The target was a RidA family protein from Enterococcaceae.

Target sequence: MGVNNLPYERYRAAGNLIFVSGQLPIDPETGEICSENISEQTNQIMHNISEVLDELNLTMDDVVKTTCFLTDIKDFELFNQAYSKHFGKRFPARSAYQVAALLKGALVEIEWVLSTK

Starting nanobody (VHH), numbered sequentially like the target: QVKLEESGGGLVQAGRSLRLSCAASEHDPNIEVLGWFRQAPGKERESVAVIFYDSGSTSYADSVKGRFTISRDNAKKTLYLQMNSLKPEDTAVYYCAAIYSTPNRKKSWGQGTQVTVSS

All structures and outcomes here came from computation, so "better" and "worse" reflect predictions and not measured affinities.

## Variant 1: E32Y

Under the E32Y replacement in CDR1, interaction with the target was predicted to be disfavoured. The binder's E32 had rested against target Y11 and hydrogen bonded to the backbone of A13. Tyrosine kept both contacts and reached R12 as well, but the binder's S101 and T102 lost their hydrogen bonds to target E9. The extra ring contact probably did not make up for those losses in CDR3.

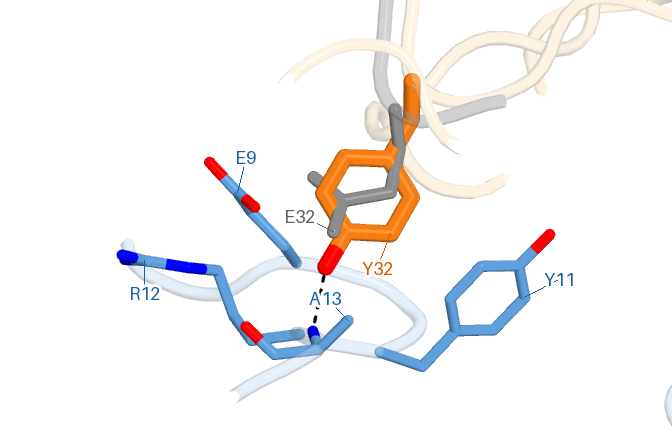
E32Y near target E9, Y11, R12 and A13, with the old side chain in gray, the new one in orange and target residues in blue. Dashes in these pictures mark polar contacts in a single prediction; the text follows the consensus of the predictions, so the two can differ.

## Variant 2: T102Y

In our computational screen, T102Y in CDR3 was predicted to weaken binding. Threonine had touched target N4 and made a backbone hydrogen bond to E9, whereas tyrosine touched only N5. The binder's R105 picked up target R10, but S101 lost its backbone pairing with R10, and P103 came away from L6 and Y8. The large ring seemed to unsettle the way this loop lay along the target's N-terminal segment.

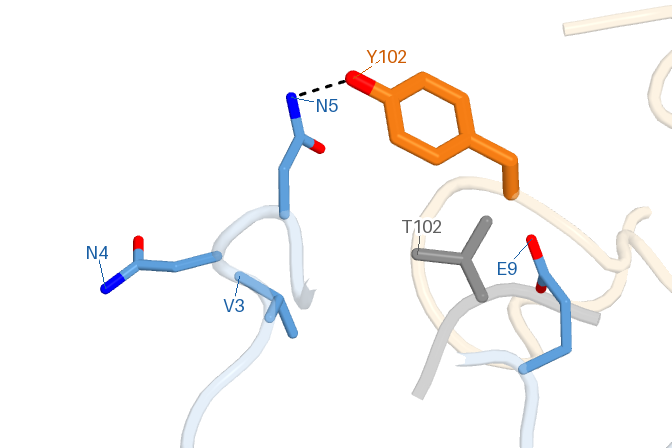
T102Y with target V3, N4, N5 and E9.

## Variant 3: V33F and S59D

The variant combining V33F in CDR1 with S59D in CDR2 was expected to bind far less tightly than the baseline, and it could not be placed reliably on the target. The binder's V33 had sat against target Y11 and L56, while S59 had hydrogen bonded to L56 and N57. Phenylalanine might have crowded the first site, or aspartate might have put an unwelcome charge at the second. This pair could not separate the two effects.

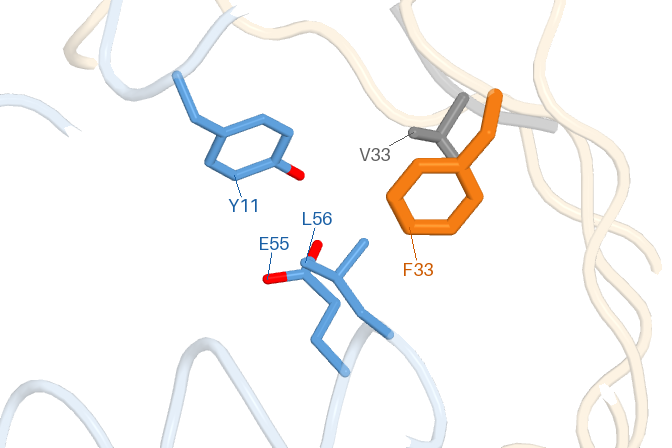
V33F with target Y11, E55 and L56.

## Variant 4: S55V and S57I

For the modelled complex, S55V and S57I together, both in CDR2, were an affinity-enhancing change. Binder position 55 traded contact with target G15 for A13. Position 57 gave up a hydrogen bond to the G15 backbone and instead lay against G15 and T116. The binder's F52 also gained target Y11, although T102 lost its hydrogen bond to E9, and the binder's E32 came close to that same acidic residue.

Broader nonpolar contact plausibly outweighed these costs, but neither replacement could take the credit alone. Both were carried into the new baseline.

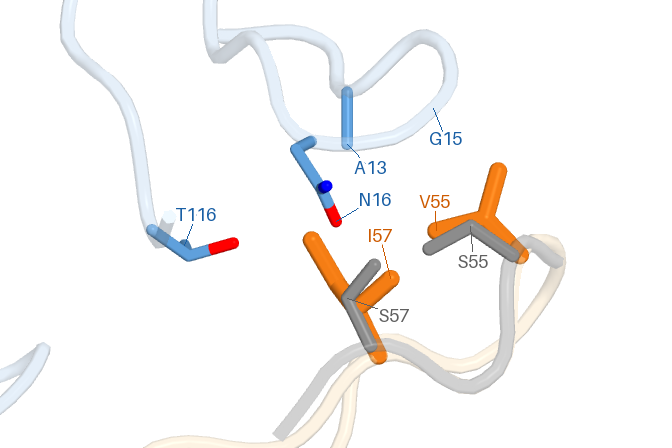
S55V and S57I with target A13, G15, N16 and T116.

## Variant 5: V33I and P103L

With V33I in CDR1 and P103L in CDR3, the interaction was predicted to be strongly disfavoured, and no dependable binding mode emerged. In the baseline, the binder's V33 met target Y11 and L56, and P103 lay across L6, Y8 and E9. Both replacements kept a hydrophobic side chain, but one added bulk and the other removed proline's restraint on the backbone. Either or both could have been responsible.

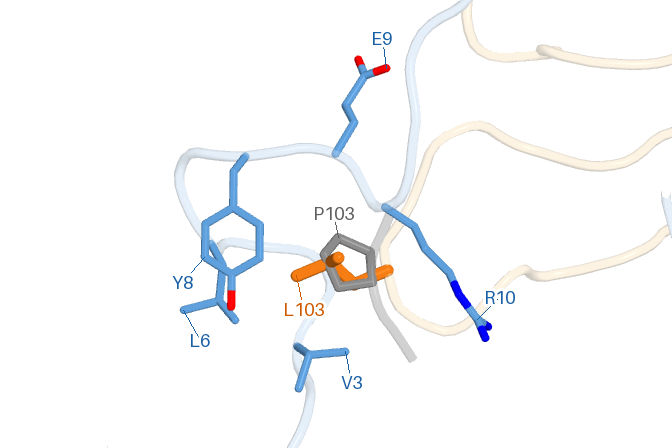
P103L with target V3, L6, Y8, E9 and R10.

## Variant 6: P103I

The calculations indicated that P103I alone would weaken binding. Isoleucine retained proline's contacts with target L6 and Y8 and exchanged E9 for R10, which did little to explain the decline. One possibility was that proline helped hold CDR3 in a suitable shape, something a hydrophobic side chain could not do just by touching the same surface.

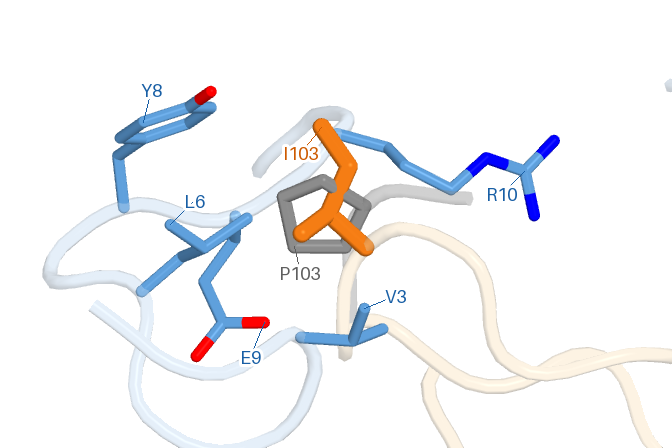
P103I with target V3, L6, Y8, E9 and R10.

## Variant 7: R105V

The R105V variant, in CDR3, was expected to bind about as well as the baseline. Neither arginine nor valine made a consistent contact with the target. Elsewhere, the binder's Y100 gained a backbone hydrogen bond to target R10, and E32 moved away from the like charge of E9. Against that, binder S59 lost its backbone hydrogen bond to N57, and P103 lost E9. These shifts may have cancelled out, and arginine was retained.

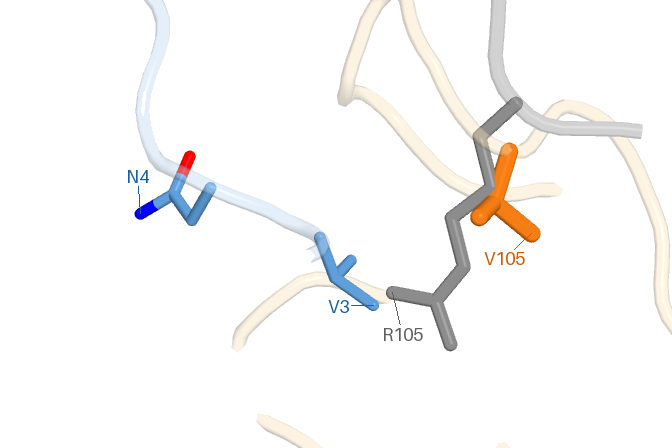
R105V with target V3 and N4.

## Variant 8: V33A

In the computed complex, V33A was a strongly affinity-reducing change, leaving the binder without a credible placement. Alanine lacked the two methyl groups with which valine could reach target Y11 and L56, so it probably left that hydrophobic spot underfilled. Unlike the earlier paired replacements, this one showed that a change at binder position 33 was enough by itself to disrupt the predicted interface.

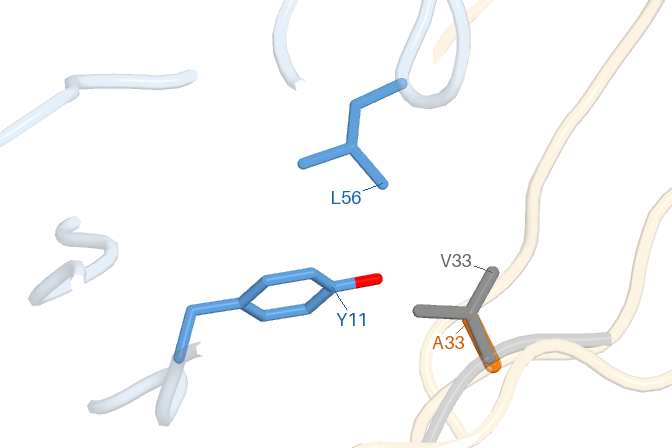
V33A with target Y11 and L56.

## Variant 9: S101K

Under S101K in CDR3, the modelled interaction was favoured. Serine had touched target E9 and paired with R10 backbone to backbone; lysine kept only the E9 contact. A positive charge suited that acidic neighbour in principle, though no salt bridge was seen.

The binder's P103 now made a backbone hydrogen bond to R10, and R105 settled against R10 and Y11. Meanwhile, binder V33 lost target L56, P103 lost E9, and K107 kept its salt bridge to E55 but no longer packed against it. The gain might have come from charge, from the rearranged loop or from both. K101 joined the baseline.

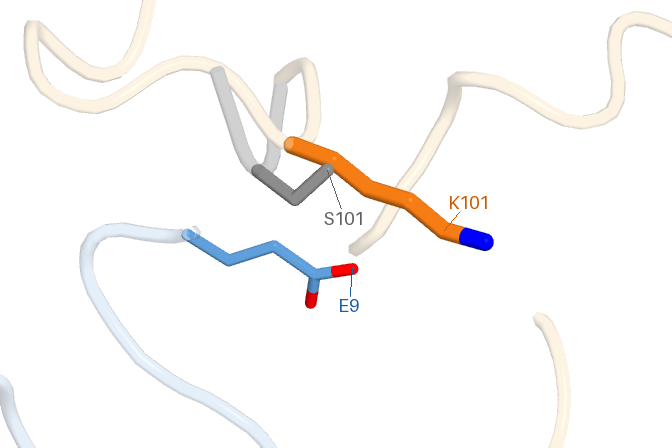
S101K with target E9.

## Variant 10: S59E

Our screen predicted that S59E would weaken binding severely, and it found no trustworthy arrangement of the two proteins. The binder's S59 had hydrogen bonded to the backbone of target L56 and N57, with its own backbone also bonding to N57. Glutamate was longer, negatively charged and unable to donate a side-chain hydrogen bond as serine could. A need for a small hydroxyl here would also fit the earlier result with S59D, although that one was confounded by V33F.

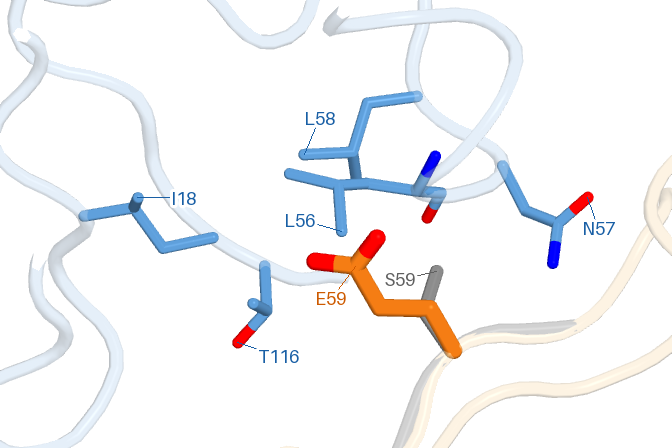
S59E, laid onto the earlier design's pose, with target I18, L56, N57, L58 and T116.

## Variant 11: F52Y

The F52Y variant, in CDR2, was expected to bind much less tightly than the baseline, and its position on the target became uncertain. The binder's F52 had nestled among target Y11, A13, I18 and L56, a largely nonpolar patch. Tyrosine added only a hydroxyl, but that group may have had neither room nor a hydrogen-bonding partner there.

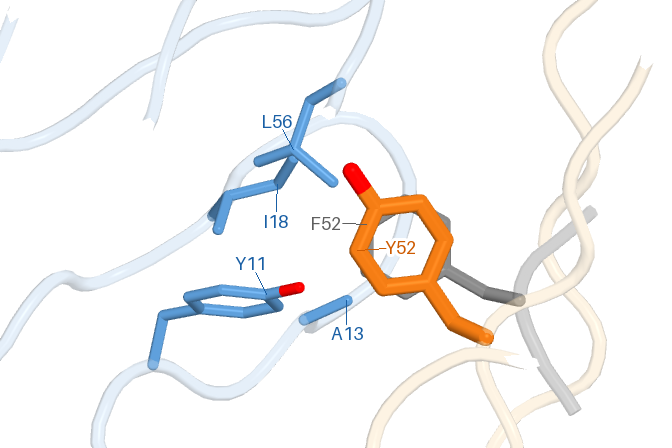
F52Y with target Y11, A13, I18 and L56.

## Variant 12: P103T

For the binder on its target, P103T was predicted to be an affinity-reducing change. Threonine still touched target L6 and Y8 and added E9, but it lacked proline's backbone hydrogen bond to R10. The binder's R105 also lost contact with target V52 and E55. Since isoleucine and threonine both kept L6 and Y8 yet fared worse, proline's effect on loop shape seemed the likeliest common explanation.

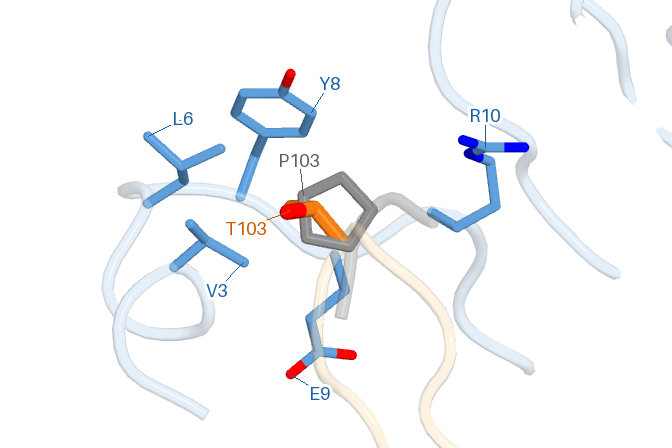
P103T with target V3, L6, Y8, E9 and R10.

## Variant 13: I99H

With I99H in CDR3, the computed interaction was disfavoured. Both side chains lay against target E55, so the visible differences were elsewhere. The binder's K101 gained backbone pairing with target R10, and K107 packed against E55 again, but P103 lost its hydrogen bond to R10, and R105 left R10 and Y11. The flat, polar ring may have supported the loop less well than isoleucine, though this mixed exchange did not establish a cause.

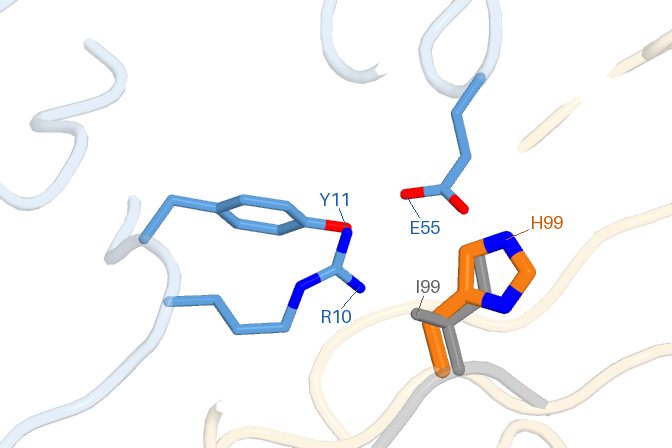
I99H with target R10, Y11 and E55.

## Variant 14: I57G

In the screen, I57G was predicted to weaken binding. Isoleucine had covered target G15 and T116, while glycine made no lasting contact. The binder's F52 also lost target Y11, and renewed packing of K107 against E55 apparently did not compensate. This suggested that isoleucine was useful in that baseline, through its contacts or by making CDR2 less flexible than glycine would. It did not reveal how the earlier gain was shared with S55V.

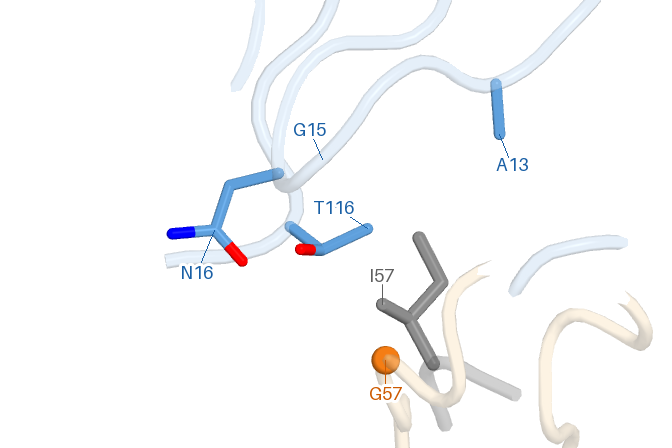
I57G with target A13, G15, N16 and T116.

## Variant 15: T102N

The T102N variant was expected to bind more tightly than the baseline. Threonine had simply touched target V3 and N4. Asparagine hydrogen bonded to the V3 backbone, rested against L6 and bonded to R10 through its own backbone. The binder's Y100 and K101 also gained backbone hydrogen bonds to R10, and P103 packed against it, while R105 lost its packing on target R10, Y11 and V52.

A compact amide seemed to let CDR3 lie closely along this segment, where the bulky tyrosine had loosened it. N102 was carried forward.

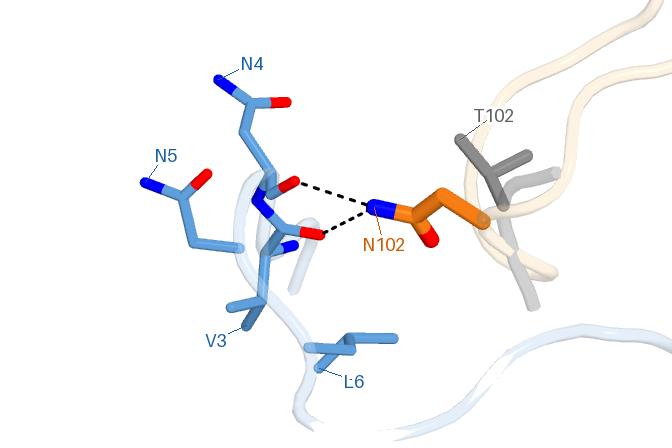
T102N with target V3, N4, N5 and L6.

## Variant 16: V33Y and K107N

Together, V33Y in CDR1 and K107N in CDR3 were predicted to reduce affinity sharply, and no convincing complex was obtained. The binder's V33 had touched target Y11, and K107 had formed a salt bridge with E55. Tyrosine might have been too large, and neutral asparagine could not preserve the charge pair. Neither replacement was tested alone, so the cause remained unresolved.

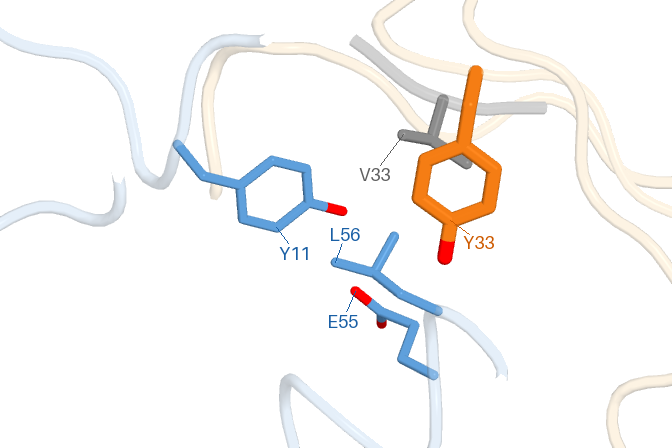
V33Y with target Y11, E55 and L56.

## The best design and what the target favoured

The best design carried S55V, S57I, S101K and T102N. It was predicted to bind far better than the starting nanobody, with moderate confidence in the modelled interface.

Final sequence: QVKLEESGGGLVQAGRSLRLSCAASEHDPNIEVLGWFRQAPGKERESVAVIFYDVGITSYADSVKGRFTISRDNAKKTLYLQMNSLKPEDTAVYYCAAIYKNPNRKKSWGQGTQVTVSS

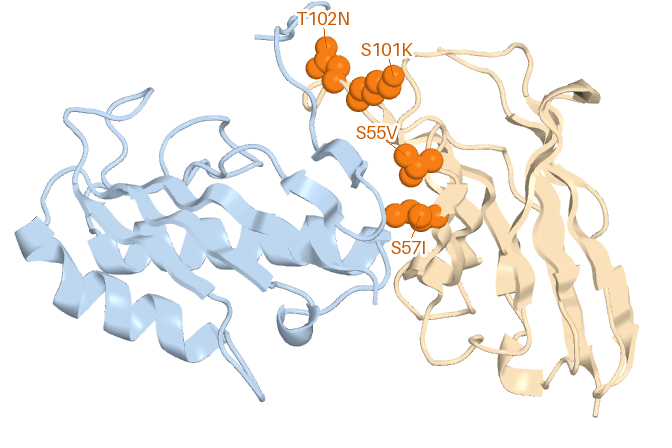
The whole final complex, with the target in pale blue, the binder in pale orange and side chains that differ from the start as orange spheres.

The predictions favoured a snug, nonpolar fit around target Y11, A13, I18 and L56, supplied by the binder's V33, V50 and F52. Adding a hydroxyl at 52 or shrinking 33 was very costly. Every variant with a larger residue at 33 also fared badly, though always alongside another replacement. Valine at 55 and isoleucine at 57 helped as a pair, but neither kept a steady target contact in the final model, so their role was less certain.

Around target E55 to N57, the models favoured serine at binder position 59 for hydrogen bonding, and isoleucine over histidine at 99. The binder's framework residues F37 and S47 also met E55, and K107 formed a salt bridge with it, although none of those three was tested alone.

Along target V3 to R10, the predictions favoured a CDR3 that bonded to R10 through its backbone, with lysine at 101 beside E9, a small amide at 102 and proline at 103 against L6 and Y8. They argued against an acid at binder position 59, tyrosine at 32, 52 or 102, glycine at 57, and giving up the proline at 103.